Client: The target is a DUF2922 domain-containing protein from Bacillota, with this sequence: MEKSKLEMEFKDETGKKFTISIDDPREDLTEVEVRAAMDEIVNRNIFFTATGEIVAAEGARFITTTIEELAI

The starting binder is an antibody Fv: VH: QVQLVQSGAEVKKPGASVKVSCKASGYTFTNSFIHWVRQAPGQGLEWVGWINPGDGKTPYAQKFRGRVTMTRDTSISTAYMELSRLRSDDTAVYYCARRPFTDNSSGIALDPWGRGTLVTVSS VL: QAVLTQPPSVSGAPGQRVTISCTGSSSNTGFQLFVHWYQQLPGTAPKLLIYENNKRPSGVPDRFSGSKSGTSASLAITGLQAEDEADYYCQSLYLNPDNQVFGGGTQLTVL

Co-folded model of the target and the binder:
Amino acid sequence: MEKSKLEMEFKDETGKKFTISIDDPREDLTEVEVRAAMDEIVNRNIFFTATGEIVAAEGARFITTTIEELAI
Amino acid sequence: QVQLVQSGAEVKKPGASVKVSCKASGYTFTNSFIHWVRQAPGQGLEWVGWINPGDGKTPYAQKFRGRVTMTRDTSISTAYMELSRLRSDDTAVYYCARRPFTDNSSGIALDPWGRGTLVTVSS
Amino acid sequence: QAVLTQPPSVSGAPGQRVTISCTGSSSNTGFQLFVHWYQQLPGTAPKLLIYENNKRPSGVPDRFSGSKSGTSASLAITGLQAEDEADYYCQSLYLNPDNQVFGGGTQLTVL
């Protein structure tokens, strides 16, 4: 079985990292779309952490996990 | 226990304004967003907007911009939604709902919801 | 405008499995984040049923499950019971232009 996720990393106003993880993102999702979404998250203040406002987008990655179940 | 207690039903005429309150308890009021969602009779849920009680920022759904104002009073842990220039199609149950701030994880959905405030707009 | 499309109604017999779909529109001009599901029993406020695509809050039976693939999501109910007769709404956080988008709702009838 193959599982995908998108991790988007941010920095809050105290400098701490905050990560938003999206399970099974669209297969046709582009880097341009991800960058635009991250900018909207920052510009619209959609998320707050316990330590403050999200102020910067730091990076993003796609993660693919393959799970092969054994017949035991 | 986290609770959101809303003000009672309102009957208004077209052109008037209504202000609905939502008193929070059981958590630190400034550590969660308060969302407002309405439901017209026999219809689905419609997002109106949210407020961050800590800083007062209030994004509104495009449909309601210019007619809705969301405020809060942190000293009594209460959020308010005011809708002006009421029309008959503003008749609905207006819910408040909490969205907690996130920590090292993804955002969380709306939980809990208030029981709703019926606003009836009729001539 | 982002739209989440749900079937208007679904039905099933007690003990059966039903699924409710929630599909992002072809006008996906926004970026969809998470899918959440709410149950609304007649005459009551919505109640959170599934959050972040597939997670159950405490107190929600494990016969309710959620999944998401791209812009499509599904709520599954196994071992259907009469008390499951309700309206079900999917909801997603979108980034353009509205923050929250609800599906139109699905009326589940237990036969």

What is the site like?

Consultant: It spans a helix from Glu33 to Arg44, strand residues including Phe18 and Ile22, and loops carrying Asp24 and the hydrophobic run Ile46, Phe47 and Phe48. Target residues have no prefix, while binder residues take H: or L: and are numbered sequentially along each chain. All structures and outcomes here are computed predictions, untested by experiment.

Client: With the start as parent, meaning the best design so far, what does L:F31H do?

Consultant: L:Phe31, in CDR-L1, rests against Leu6, Met8, Leu29 and Ala37. The substitution is expected to hurt. No reliable pose emerges, but histidine is probably too polar for this hydrophobic patch.

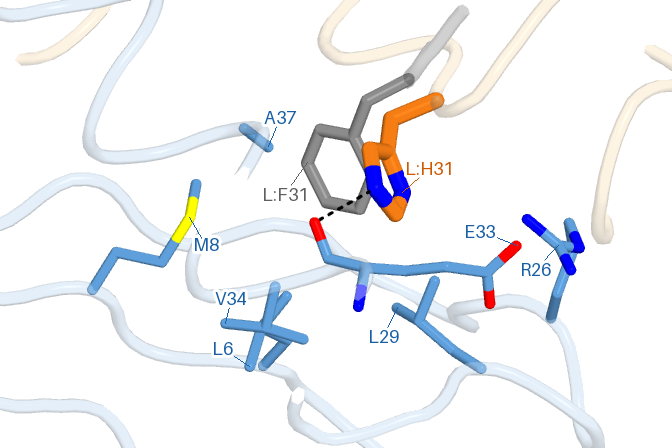
L:F31H near Leu6, Met8, Leu29 and Ala37, with the old side chain gray, the new one orange and target residues blue. Here and below, any dashes link polar atoms that lie close in one sampled model; the description keeps to bonds found in a majority of the models.

Client: What about H:F101E?

Consultant: H:Phe101, in CDR-H3, lies against Phe48. The predicted effect is negative. The pose is uncertain, though a carboxylate seems a poor substitute for contact between two rings.

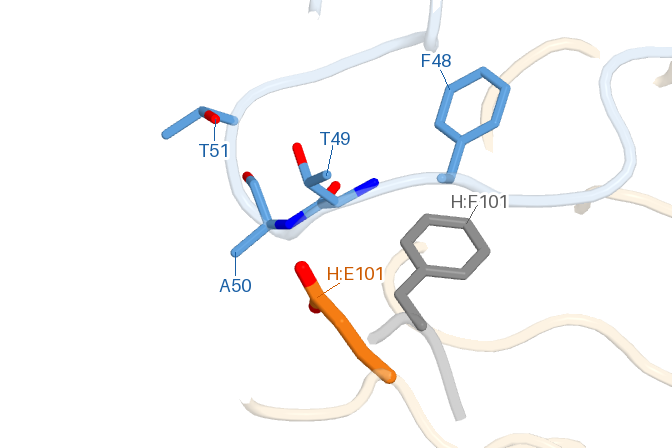
H:F101E beside Phe48, Thr49 and Ala50.

Client: And H:K57L with L:F31R?

Consultant: H:Lys57, in CDR-H2, hydrogen-bonds to Asn45 and forms a salt bridge with Glu53, while L:Phe31 covers the hydrophobic patch. The pair is predicted to destabilize the complex greatly. With no dependable pose, lost polar bonds and a buried charge are both possible causes.

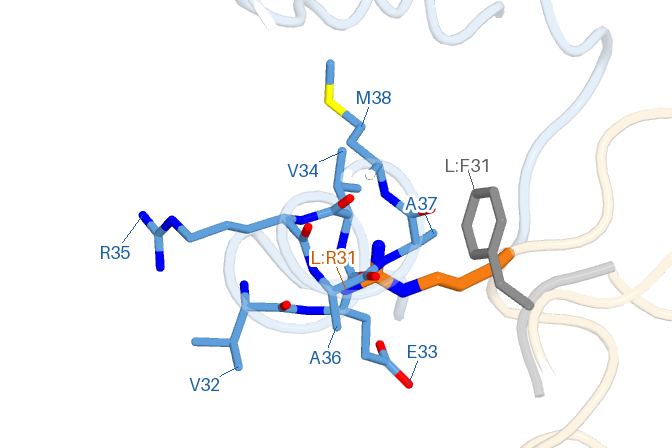
L:F31R near Glu33, Val34 and Ala37.

Client: How do H:W50S and H:F101Q fare?

Consultant: H:Trp50, in CDR-H2, contacts Ile46, and H:Phe101 contacts Phe48. This round is expected to hurt. The geometry is unresolved, but removing both rings plausibly uncovers the hydrophobic loop.

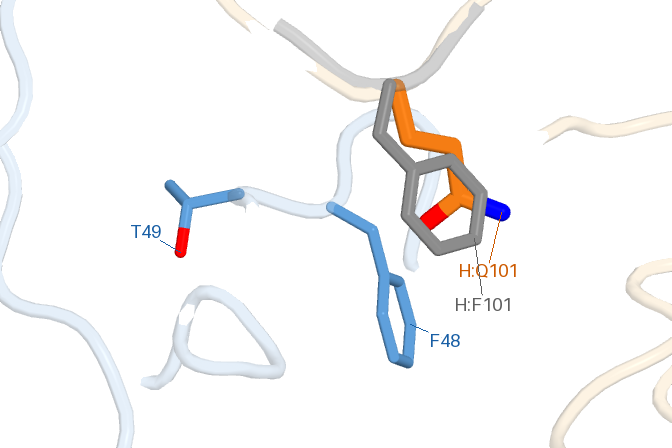
H:F101Q beside Phe48 and Thr49.

Client: What of H:F101G alone?

Consultant: This removes the side chain that meets Phe48. The predicted effect is strongly negative. No trustworthy pose results; besides giving up the packing, glycine may loosen CDR-H3.

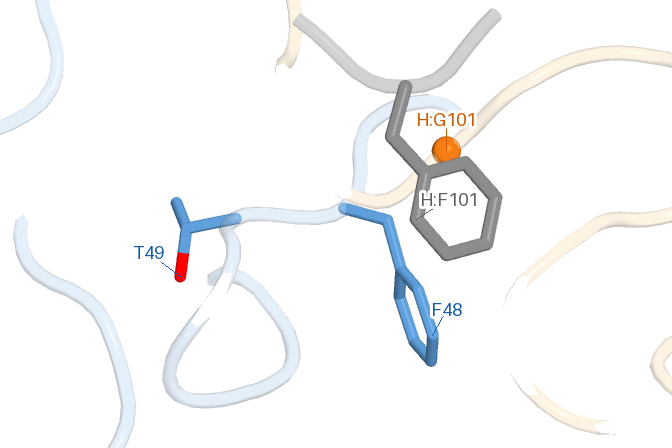
H:F101G with Phe48 and Thr49.

Client: And H:N52F?

Consultant: H:Asn52, in CDR-H2, only grazes Phe48. The substitution is expected to hurt badly. Its contacts cannot be assigned with confidence, but there may be no room for a ring.

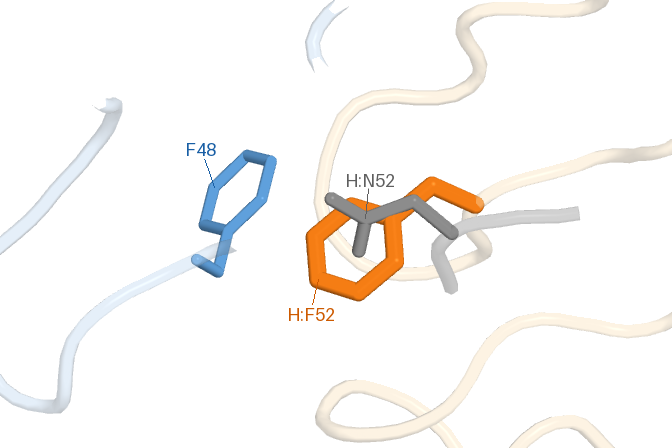
H:N52F next to Phe48.

Client: What happens with H:D103I and L:N53S?

Consultant: H:Asp103, in CDR-H3, brushes Phe18 and Ala50, and L:Asn53, in CDR-L2, brushes Asp23. The predicted effect is neutral, so the start remains the parent. H:Ile103 packs against Phe18 and Phe47, the backbone bond to Phe48 shifts from H:Thr102 to H:Phe101, and L:Leu93 leaves Ile46. Gains and losses may cancel.

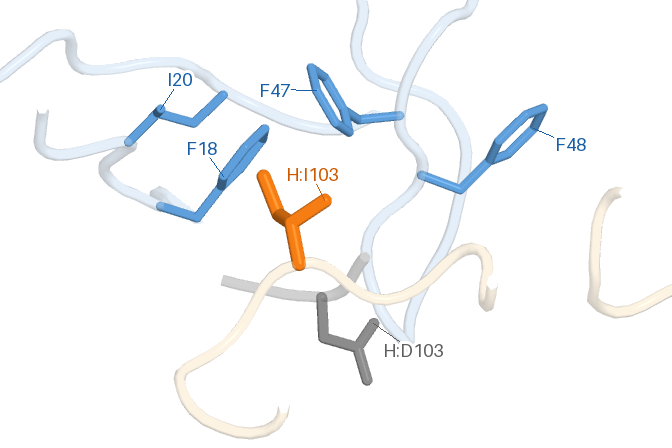
H:D103I among Phe18, Ile20, Phe47 and Phe48.

Client: How about H:K57N with L:F34H?

Consultant: H:Lys57 bonds to Asn45 and Glu53, and L:Phe34, in CDR-L1, lies along Ile20, Ser21 and Ile22. The pair is predicted to stabilize the complex, making this the parent. H:Asn57 merely grazes Arg44, while L:His34 hydrogen-bonds to the Ser21 backbone. L:Asn53 and L:Ser69 gain bonds to Asp23 and Asp24 respectively, and H:Ser106 meets Phe47, although H:Trp50 and L:Leu93 leave Ile46. The added hydrogen bonds may explain the gain, but neither substitution can be credited alone.

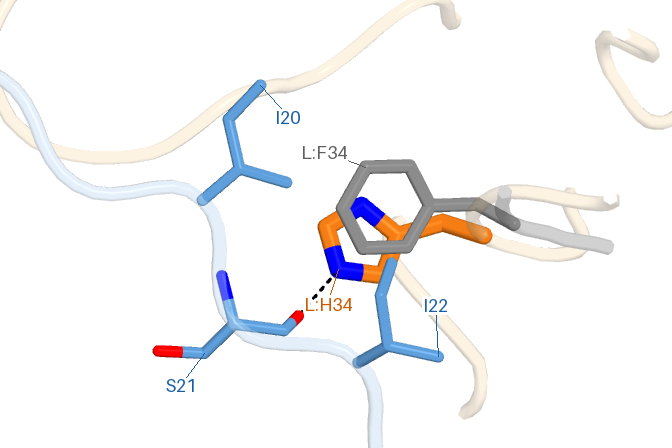
L:F34H along Ile20, Ser21 and Ile22.

Client: And H:G54Y with L:L33I?

Consultant: H:Gly54, in CDR-H2, has no consistent contact, and L:Leu33, in CDR-L1, touches Ile22 and Phe47. This round is expected to help, and both substitutions carry forward. H:Tyr54 reaches Phe48, L:Ile33 keeps Phe47, and L:Leu93 joins it there. Fuller coverage of the two target rings is a likely reason.

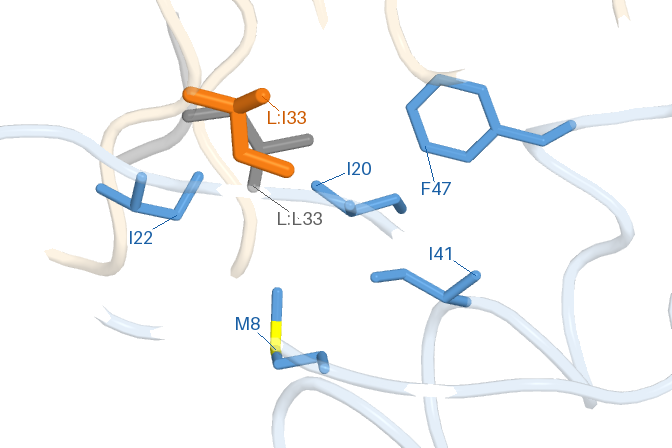
L:L33I near Ile20, Ile22 and Phe47.

Client: What do H:F101L and L:Q32D do?

Consultant: H:Phe101 now contacts Phe48 and Thr49, while L:Gln32, in CDR-L1, skims Ile22. The predicted effect is strongly negative, and the pose is unreliable. Leucine may not replace the ring, or aspartate may sit poorly near Ile22; the pairing leaves this open.

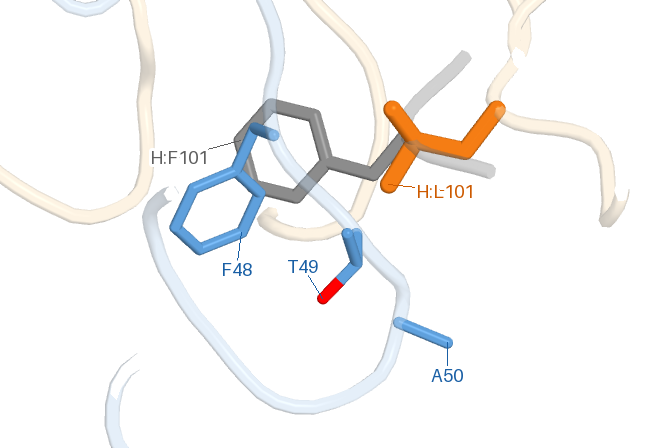
H:F101L beside Phe48, Thr49 and Ala50.

Client: What about L:D98L?

Consultant: L:Asp98, in CDR-L3, makes no lasting contact. The predicted effect is positive, and this becomes the parent. L:Leu98 packs against Arg44 and Ile46, and its backbone bonds to Glu40. L:Asn96 also engages Ala36 and Glu40, though L:His34 loses its Ser21 bond and H:Arg65 nears the like-charged Arg44. Trading a negative charge near Glu40 for a hydrophobic group probably lets the loop settle against the helix.

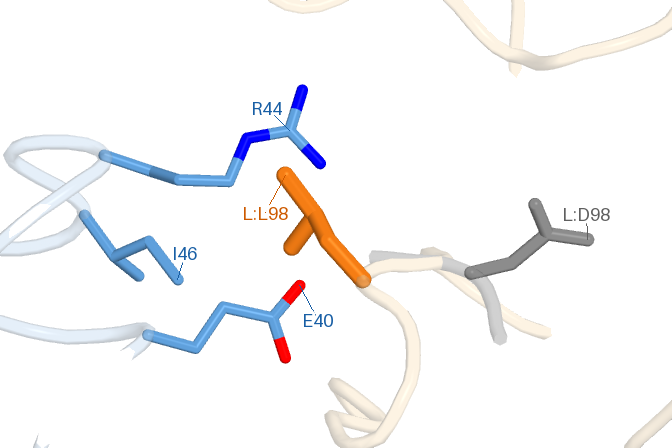
L:D98L with Glu40, Arg44 and Ile46.

Client: And H:F33L with L:L95M?

Consultant: H:Phe33, in CDR-H1, touches Phe47 and Phe48, while L:Leu95, in CDR-L3, sits against Ala37, Glu40, Ile41 and Ile46. Together the substitutions are expected to hurt considerably. H:Leu33 only brushes the loop, L:Met95 misses Ile41, and H:Thr102 loses its backbone bond to Phe48. New contacts elsewhere, such as H:Asp55 with Asn45, apparently cannot offset the looser central packing.

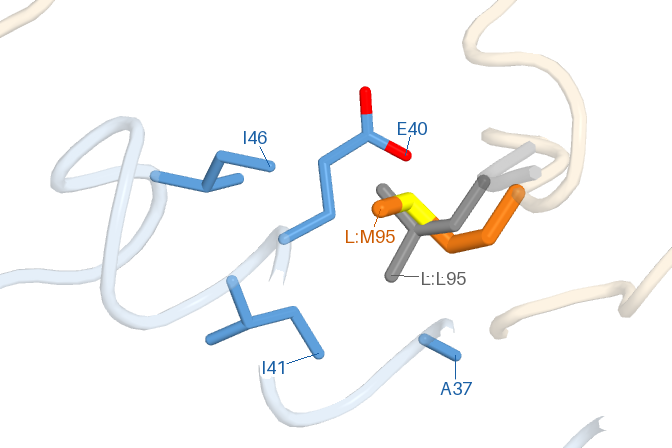
L:L95M against Ala37, Glu40, Ile41 and Ile46.

Client: How do L:L93M and L:P97N fare?

Consultant: In CDR-L3, L:Leu93 contacts Phe47 and L:Pro97 grazes Glu40. The pair is predicted to destabilize the complex markedly. L:Met93 meets Ile46 instead, and the L:Asn97 backbone bonds to Arg44, but L:Leu95 loses Glu40 and L:Lys68 loses its Asp24 bond. Losing proline's rigidity or leucine's fit may reshape the loop.

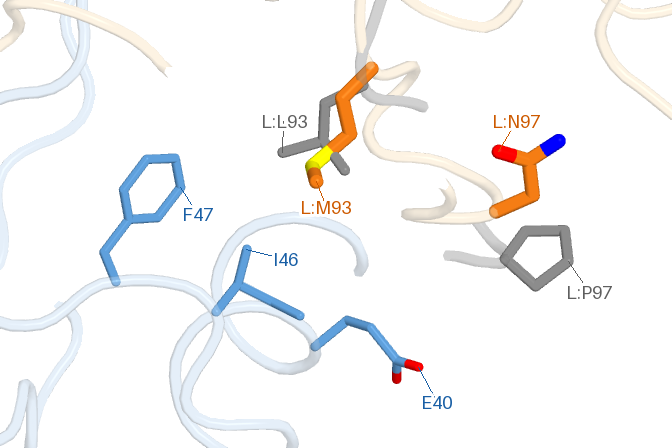
L:L93M and L:P97N near Glu40, Ile46 and Phe47.

Client: What of H:N104Y with L:H34Y?

Consultant: H:Asn104, in CDR-H3, lightly touches Phe18, as L:His34 does Ser21. The predicted effect is negative. H:Tyr104 finds no stable partner, while L:Tyr34 presses on Ser21 and bonds to its backbone. The bonds from L:Asn53 and L:Ser69 to Asp23 and Asp24 disappear, which may outweigh that gain.

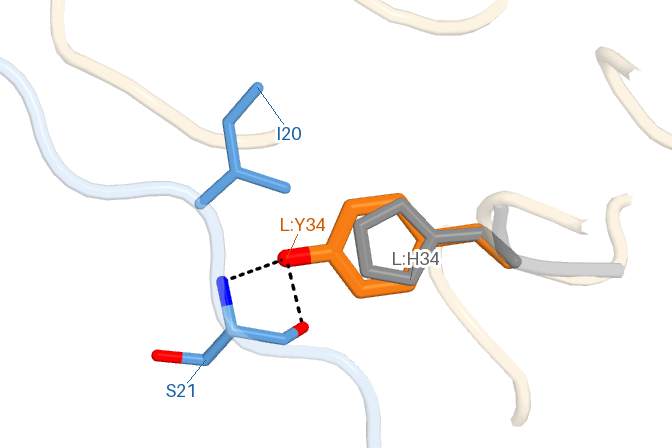
L:H34Y beside Ile20 and Ser21.

Client: And H:T102S?

Consultant: H:Thr102, in CDR-H3, touches Phe18 and bonds backbone to backbone with Phe48. Essentially no change is expected, and the parent stays. Serine keeps the bond without the Phe18 contact, suggesting that threonine's methyl group matters little.

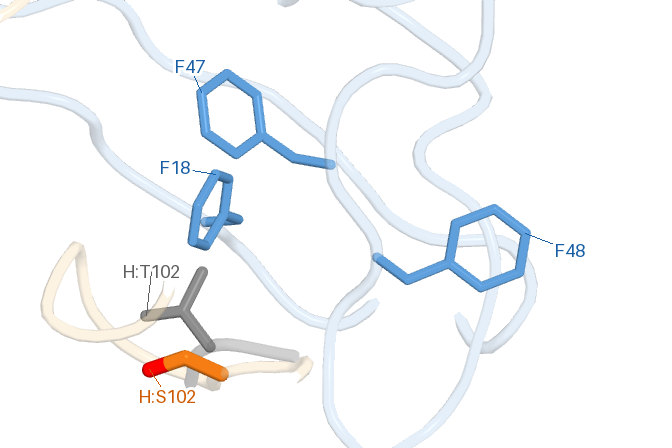
H:T102S with Phe18, Phe47 and Phe48.

Client: What happens with L:F31A and L:L95F?

Consultant: L:Phe31 now contacts Leu6, Met8, Ile22, Leu29, Val34 and Ala37, and L:Leu95 bridges the helix and Ile46. This round is expected to hurt severely. L:Ala31 scarcely reaches Ile22 and Leu29, and L:Phe95 retains only Ala37 and Ile41. An emptied patch and an ill-fitting ring could both contribute.

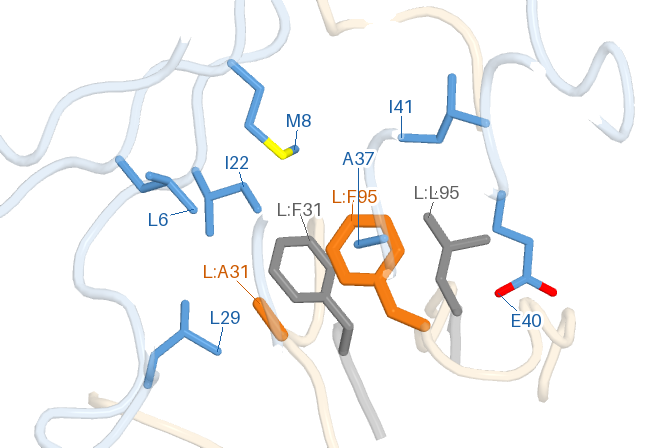
L:F31A and L:L95F near Leu6, Met8, Leu29, Ala37 and Ile41.

Client: How about L:L95D alone?

Consultant: This replaces the leucine lying on Ala37, Glu40, Ile41 and Ile46. The predicted effect is strongly negative. L:Asp95 only brushes Arg26, and although L:Leu98 picks up Ala37 and Ile41, L:Phe31 loses Val34 and L:Ile33 loses Phe47. A carboxylate probably suits neither the hydrophobic surface nor nearby Glu40.

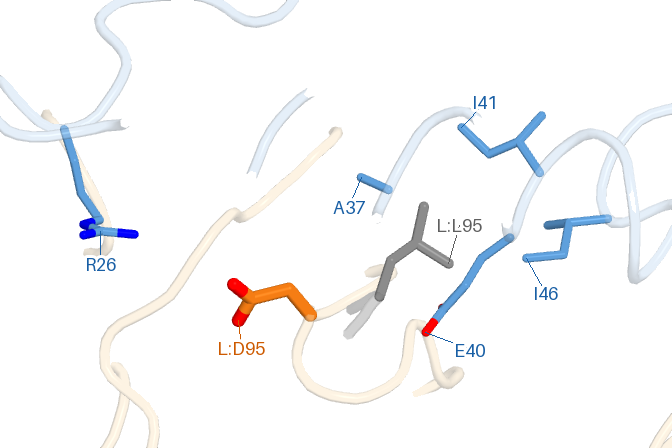
L:L95D with Arg26, Ala37, Glu40 and Ile41.

Client: And H:R99I with H:T102L?

Consultant: In CDR-H3, H:Arg99 hydrogen-bonds to the Ile46 backbone, while H:Thr102 touches Phe18 and bonds to the Phe48 backbone. The pair is predicted to destabilize the complex. H:Ile99 has no persistent contact, and H:Leu102 rests on Phe47. Both hydrogen bonds vanish, and the new packing seemingly cannot repay them.

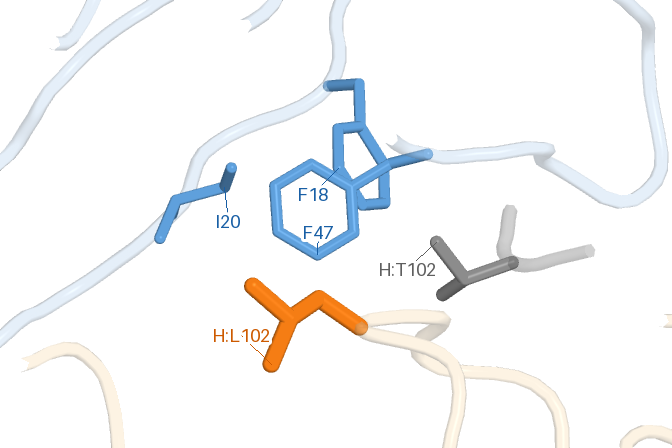
H:T102L near Phe18, Ile20 and Phe47.

Client: Which design ranks highest overall?

Consultant: The one carrying H:G54Y, H:K57N, L:L33I, L:F34H and L:D98L, predicted to be far better than the start: VH: QVQLVQSGAEVKKPGASVKVSCKASGYTFTNSFIHWVRQAPGQGLEWVGWINPYDGNTPYAQKFRGRVTMTRDTSISTAYMELSRLRSDDTAVYYCARRPFTDNSSGIALDPWGRGTLVTVSS VL: QAVLTQPPSVSGAPGQRVTISCTGSSSNTGFQIHVHWYQQLPGTAPKLLIYENNKRPSGVPDRFSGSKSGTSASLAITGLQAEDEADYYCQSLYLNPLNQVFGGGTQLTVL

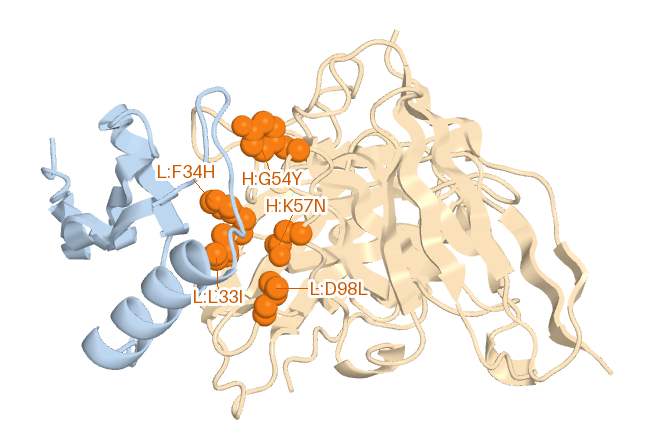
The whole final complex, with the target pale blue, the binder pale orange and side chains that differ from the start as orange spheres.

Client: So what does this target want from a binder?

Consultant: The predictions favor aromatic cover for the loop from Ile46 to Phe48, supplied by H:Phe33, H:Trp50, H:Tyr54 and H:Phe101, with aliphatic L:Ile33 and L:Leu93 against Phe47. They also favor a large hydrophobic ring at L:31 and leucines at L:95 and L:98 along the helix. Single substitutions support the choices at H:101, L:31, L:95 and L:98; the others rest on paired changes.

Around that core, the favored design has H:Arg99 and a small residue at H:102, threonine or serine, bonding to the loop's backbone. L:Asn53 and the light-chain framework from L:Lys68 to L:Gly70 provide polar partners for Asp23 and Asp24.

The predictions disfavor polar or charged replacements at L:31, L:95 and H:101, glycine at H:101, aspartate at L:98 and a bulky ring at H:52. They also caution against adding contacts at the cost of central packing or existing hydrogen bonds.